# Designing a minibinder against a phosphoribulokinase/uridine kinase domain

A protein surface that mixes hydrocarbon with charge poses a chemical problem. A binder gains by covering nonpolar side chains, but it pays for stripping water from polar groups unless it offers them new partners. The site considered here, on a phosphoribulokinase/uridine kinase domain-containing protein from unclassified Bacteroidota, is such a mixture, with leucines and aromatic rings among lysines and glutamates.

Target sequence: MVIGIGGVSNAGKSTLARNLKKVFHEVDVVSLCQDDFAFPTSEIPKINGHTDWECTDSIDFDRFYKEALKQINLHELVILEGIFAFQDERLNNLMDLKLFLTLDKKTFLARKNKDIRWGKEPDWYVEHIWDSHQKYCRQHPFENTIILHTDKGLDAFEVAQKHLKEVYLLRNI

Starting minibinder, 79 residues: GLSKEERIAARQARLRAEIKYVLPFLDDEGLLAFVREVLADARESGSYSVMNDLIAAINRLGIPIPPEVRQDIIDFARE

Co-folded model of the target and the binder:
Amino acid sequence: MVIGIGGVSNAGKSTLARNLKKVFHEVDVVSLCQDDFAFPTSEIPKINGHTDWECTDSIDFDRFYKEALKQINLHELVILEGIFAFQDERLNNLMDLKLFLTLDKKTFLARKNKDIRWGKEPDWYVEHIWDSHQKYCRQHPFENTIILHTDKGLDAFEVAQKHLKEVYLLRNI
Amino acid sequence: GLSKEERIAARQARLRAEIKYVLPFLDDEGLLAFVREVLADARESGSYSVMNDLIAAINRLGIPIPPEVRQDIIDFARE
Repeated sequence: MVIGIGGVSNAGKSTLARNLKKVFHEVDVVSLCQDDFAFPTSEIPKINGHTDWECTDSIDFDRFYKEALKQINLHELVILEGIFAFQDERLNNLMDLKLFLTLDKKTFLARKNKDIRWGKEPDWYVEHIWDSHQKYCRQHPFENTIILHTDKGLDAFEVAQKHLKEVYLLRNI
Repeated sequence: GLSKEERIAARQARLRAEIKYVLPFLDDEGLLAFVREVLADARESGSYSVMNDLIAAINRLGIPIPPEVRQDIIDFARE
């Protein structure tokens, strides 16, 4: 069974993946983080002299696809998470559940301003992250995708857990 | 007596034995009652392992699932 988790930077994708793995601890679950499959920095396009992590050219989709297939063959449940989780139609066709984490721009900016893990990013680049996210959303139809609104007090984990429970328990009914 | 964990383990062992030795001989009423026991175990234990064993056995044996039993499973999955 294959689960996709998409969403903009700081939307909570990795946290959701980890929490789902904890709840389904009896199930053989593995997760893959698409960010770990970026090309070497020297091969990624630049924008204003800065590495453009926010474009699809930053991700080695063939390497990610091959690893995803390997994990699907080895494990009962595979979670694929990333900013561009739904970019590769080969993987989209394998997904039994697609989750997309969204938030409004105000909340995104607030979360990015509090996130100091990588130092303070320039304001123009934070805007570029958001603009790139909107471009991705306009290009992706999100058919058969559960939209989780993380900025509206909704517990995205509880909603995701309910959908995954339903898909998992009914898979052989 | 037994701790909660020990009582759950004993119940799950009994339910698995009944899946193996009793399930093939249940009528629709018996199947409904048995499914409801298995669902109650899943609710108390938080484990779906006995329920998964039951569904696999039903499929392997070709047991037709009555509509009421199917609906109980669907309703549980949506809780």

All complex structures here are predictions, and every effect on binding is inferred from them rather than measured.

At the outset, the binder's third and fourth helices lie against the target's C-terminal stretch, from K165 to I173, and the binder also reaches target loop residues F24 and E26. Each variant carries one or more swaps and is compared with the reference, the best design so far.

## Helix 3, outside the contact patch

A56S adds a hydroxyl to a binder alanine that has no steady contact with the target. The swap is predicted to be neutral. The serine finds no partner either, so the interface appears indifferent to it, and the starting design remains the reference.

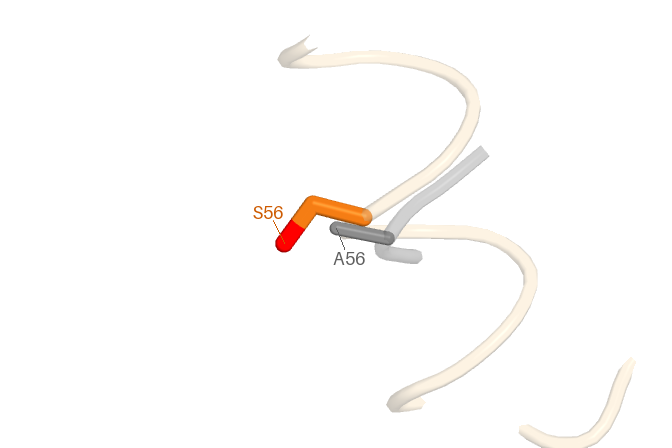
Binder swap A56S, with no target residue near enough to draw; close-ups show old side chains in gray, new ones in orange and target residues in blue. In every panel, a dashed line is a polar contact in that particular model; only those that persist from model to model count as bonds in the text.

## Helix 4 and the target's leucines

A77E+R78D places adjacent acids on helix 4. In the reference, A77 rests on target L169 and L170, while R78 lies against target E166 and forms a salt bridge with it. Predicted affinity is lower, and the model cannot place the variant reliably. Both swaps are plausible causes: one would push a charge against leucines, and the other would turn attraction to E166 into repulsion.

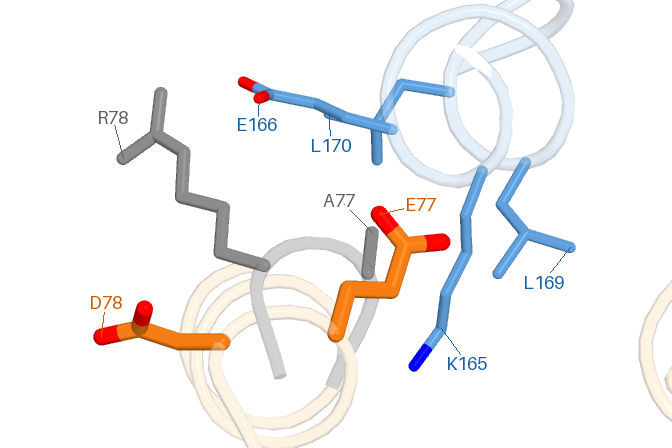
A77E+R78D, overlaid on the reference pose, with target K165, E166, L169 and L170.

A77F stays nonpolar, replacing the methyl group that meets target L169 and L170 with a benzyl group. This is predicted to impair binding, and no dependable binding geometry emerges. Since the swap stands alone, hydrophobicity is evidently not enough here. The helix probably sits too close to the leucines to admit a ring.

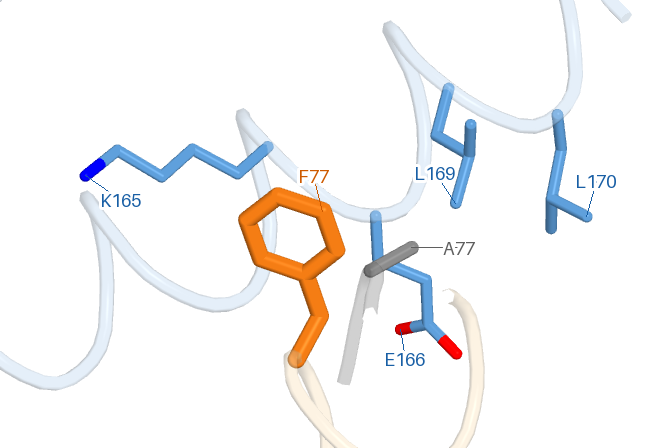
A77F beside target K165, E166, L169 and L170.

I55A+A77M shortens the helix 3 isoleucine that touches target N172 and I173, and lengthens the alanine facing the leucines. The variant is a poorer predicted binder, with an uncertain placement. Lost packing at 55 or crowding at 77 could be responsible. Every replacement of A77 so far is larger than alanine, which fits a tight space, although only A77F tests that position alone.

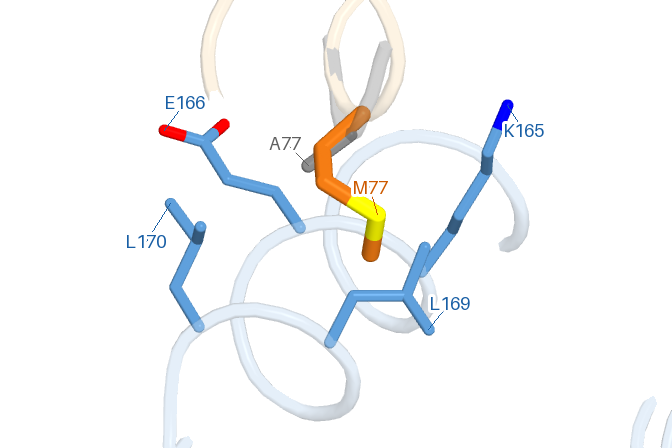
A77M from the I55A+A77M variant, superimposed on the reference pose near target K165, E166, L169 and L170.

I73R+F76N makes two hydrophobic positions polar. Binder I73 contacts target I173, and binder F76 covers target L169 while hydrogen-bonding through the backbone with K165. The predicted effect is negative, so this variant too is set aside. Its docking is unresolved, but arginine and asparagine are presumably poor covers for aliphatic side chains. Their separate contributions are unknown.

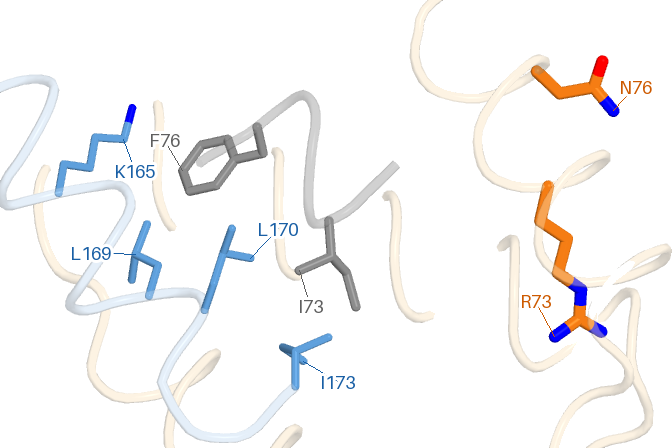
I73R+F76N, placed on the reference pose, with target K165, L169, L170 and I173.

## The start of helix 3 and a site on helix 1

F25K+M51L changes binder F25, on helix 1 and without lasting target contact, together with M51, which lies against target L169. Predicted affinity is higher, and this variant becomes the reference, carrying both swaps forward.

K25 makes no steady contact and L51 only grazes L169, so the contacts do not explain the gain. Leucine is less flexible than methionine, and lysine is better solvated than phenylalanine, but neither swap can be credited individually.

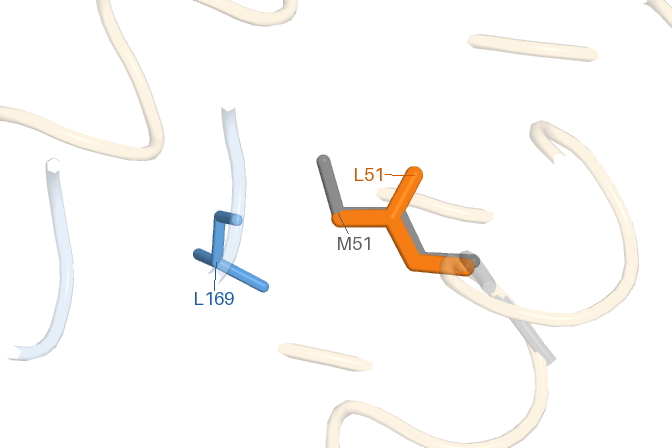
M51L from the F25K+M51L variant, next to target L169.

Y48K+N52R brings positive charge to helix 3. Binder Y48 spreads over target F24, K165 and L169, and N52 both touches and hydrogen-bonds to target Y168. The pair is predicted to be strongly deleterious, leaving no trustworthy model of the complex. A likely reading is that it removes an aromatic cover from a nonpolar patch while putting cations near target K165.

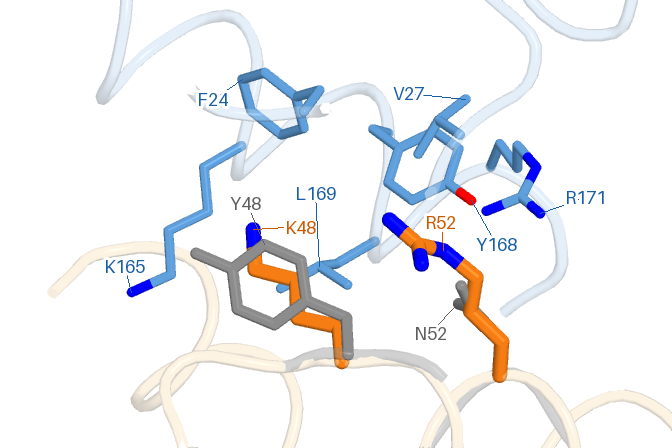
Y48K+N52R, overlaid on the reference pose, with target F24, V27, K165, Y168, L169 and R171.

A56S now appears on the updated reference, where the alanine still has no regular target partner. Predicted affinity is again essentially unchanged. The serine stays out of contact, as before, and is not kept.

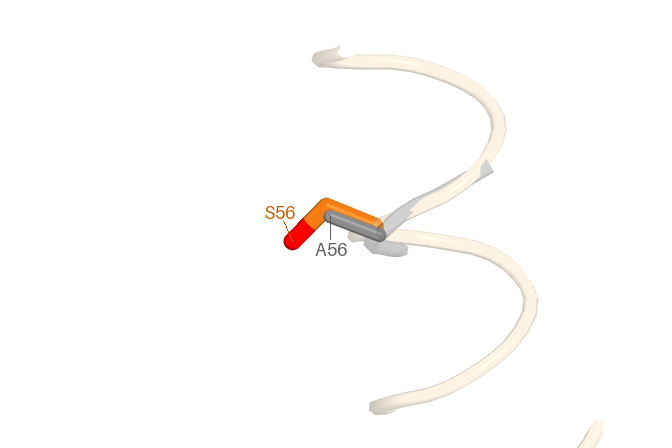
A56S on the updated reference, with no target residue within drawing range.

## Helices 3 and 4 along the target's C-terminal stretch

I73F+F76W enlarges two helix 4 side chains. Binder I73 meets target I173, and F76 now lies on both K165 and L169, retaining its backbone hydrogen bond. Predicted affinity is much lower, and the binder has no well-defined position. Either larger ring might hold the helix away from the target, although this pair cannot tell us which.

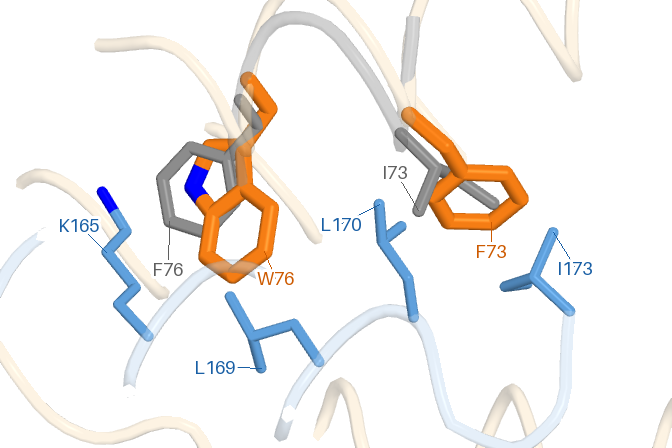
I73F+F76W, superimposed on the reference pose, with target K165, L169, L170 and I173.

F76L puts a smaller, aliphatic side chain in place of the ring on target K165 and L169. The predicted effect is neutral, and the reference keeps F76.

L76 preserves the backbone hydrogen bond to K165 but loses the packing, and the binder shifts. Binder R16 reaches target H25, N52 meets target F24, and D53 hydrogen-bonds to the backbone of target E26. Meanwhile, binder S47 and N52 lose their hydrogen bonds to E26 and Y168, and Y48 leaves L169. The gains may offset the losses, so an unchanged prediction can conceal a rearranged interface.

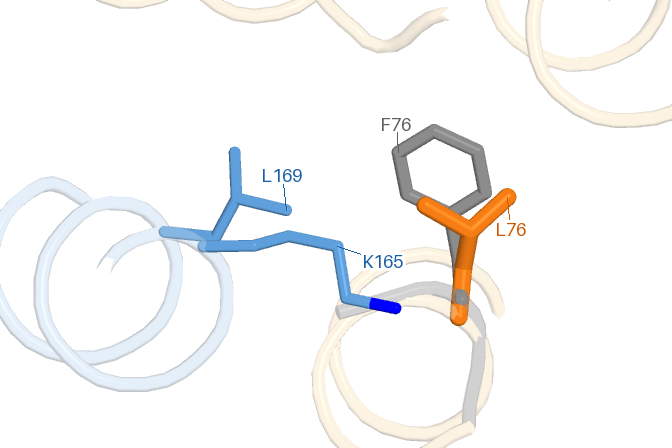
F76L alongside target K165 and L169.

I55M+I73F replaces both the isoleucine on target N172 and I173 and the one that meets I173 from helix 4. The result is a far poorer predicted binder that the model cannot dock with confidence. I73F is common to this variant and I73F+F76W, which makes a ring at 73 suspect, though it is never tested alone. Compact, branched side chains may fit best around I173.

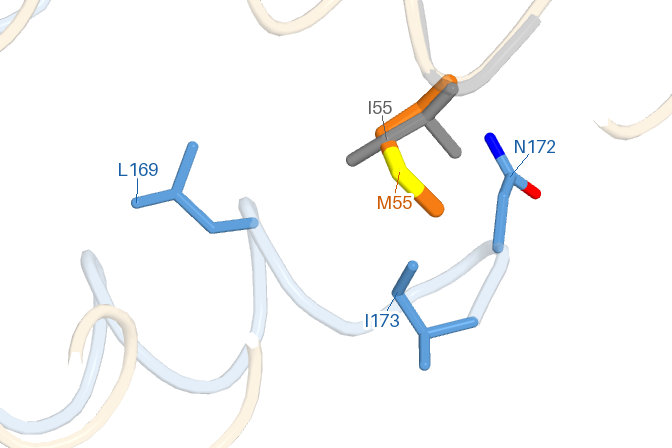
I55M from the I55M+I73F variant, placed on the reference pose near target L169, N172 and I173.

## The binder's N-terminal loop

S3T adds a methyl group to a loop serine with no steady target contact. It is predicted to leave binding about the same. The threonine also stays clear of the interface, and the reference is unchanged.

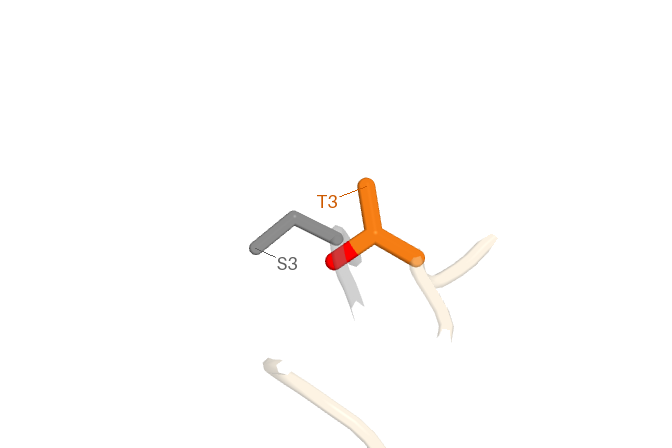
S3T, with no target residue close enough to show.

## Position 52 and the neighboring helix 4

N52F exchanges the binder amide that touches and hydrogen-bonds to target Y168 for an aromatic ring. The swap is predicted to improve binding greatly, and the variant becomes the reference.

F52 nestles among target V23, F24, K165, Y168 and L169. These side chains, counting the hydrocarbon stem of the lysine, offer a nonpolar surface whose burial probably outweighs the lost hydrogen bond. The binder also shifts: R16 packs against target H25, D53 hydrogen-bonds to that histidine, and Y48 contacts target Q161. Binder S47 gives up its hydrogen bond to E26, Y48 leaves L169, and R78 no longer lies against E166. One swap causes the gain, but the whole rearrangement may contribute.

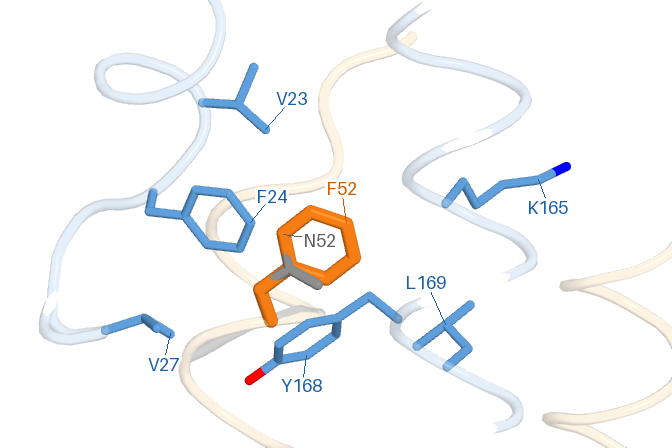
N52F, with the previous binder overlaid on the new pose, among target V23, F24, V27, K165, Y168 and L169.

D72E lengthens a helix 4 acid that has no persistent target partner. Predicted affinity hardly moves. The glutamate keeps the charge and likewise makes no steady contact, so the reference retains D72.

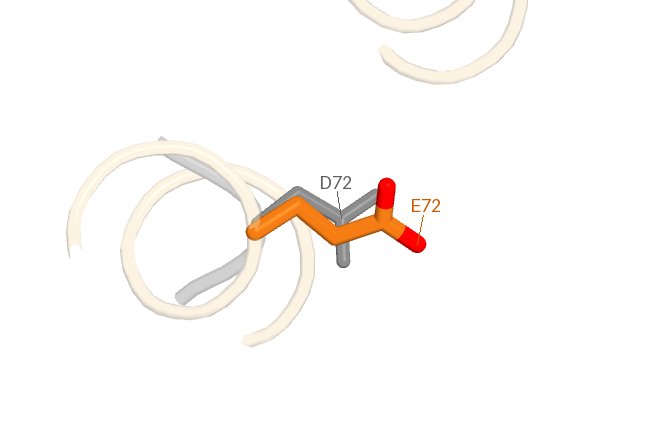
D72E, with no target residue near enough to appear.

F52D substitutes a short carboxylate for the ring surrounded by target V23, F24, K165, Y168 and L169. The predicted effect is strongly negative, and F52 stays.

D52 touches and hydrogen-bonds to Y168 and forms a salt bridge with target R171, but it also approaches the like charge of target E76. The binder moves again, restoring the S47 bond to E26 and the Y48 contacts with F24 and L169, while R16 leaves H25, Y48 leaves Q161 and L51 leaves L169. Both asparagine and aspartate can hydrogen-bond to Y168, yet both fare far worse than phenylalanine, suggesting that nonpolar coverage matters more here.

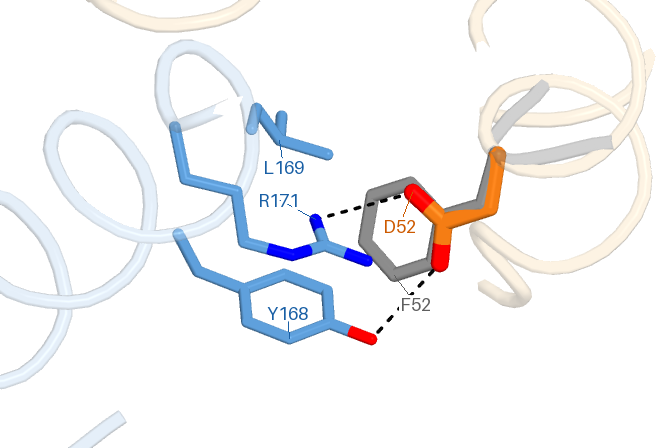
F52D, with the previous binder overlaid on the new pose, near target Y168, L169 and R171.

I74E puts an acid in place of a binder isoleucine that rests on target L170 and I173. The swap is predicted to be neutral and is not adopted. E74 maintains both contacts, and binder R78 gains one with L170. Perhaps the glutamate's methylene groups do the packing while its carboxylate stays in water.

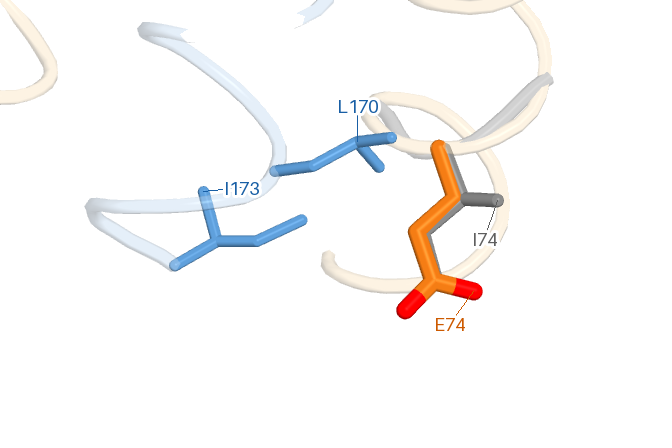
I74E beside target L170 and I173.

## What the target asks of a binder

The best design carries F25K+M51L+N52F. It is a far better predicted binder than the start, and its interface is modelled with confidence.

Final sequence: GLSKEERIAARQARLRAEIKYVLPKLDDEGLLAFVREVLADARESGSYSVLFDLIAAINRLGIPIPPEVRQDIIDFARE

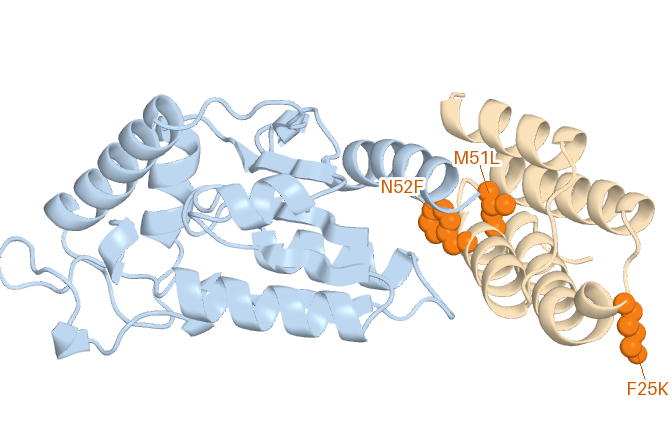
The final complex, with the target in pale blue, the binder in pale orange and side chains that differ from the start as orange spheres.

The predictions most clearly favor a large nonpolar side chain at binder position 52, where phenylalanine covers the patch formed by target V23, F24, K165, Y168 and L169. Small polar or acidic residues do much less well, even when they make a hydrogen bond or salt bridge.

Along target L169, L170 and I173, the predictions favor closely fitted hydrocarbon: alanine at 77, phenylalanine or leucine at 76, and the isoleucines at 55 and 73. Y48 and L51 extend this face, although the evidence for 48, 51, 55 and 73 comes only from paired swaps. Around it, binder D53 hydrogen-bonds to target H25 and the E26 backbone, R60 pairs with target E76, and N59 and R70 bond to the backbone of N172 and I173. These polar contacts are modelled but untested by swaps.

The predictions argue against bulk at 77 and, less directly, against larger rings at 73 and 76 or new charges at 48, 52, 73 and 77. Position 74 tolerates glutamate, and conservative swaps at 3, 56 and 72 make little predicted difference.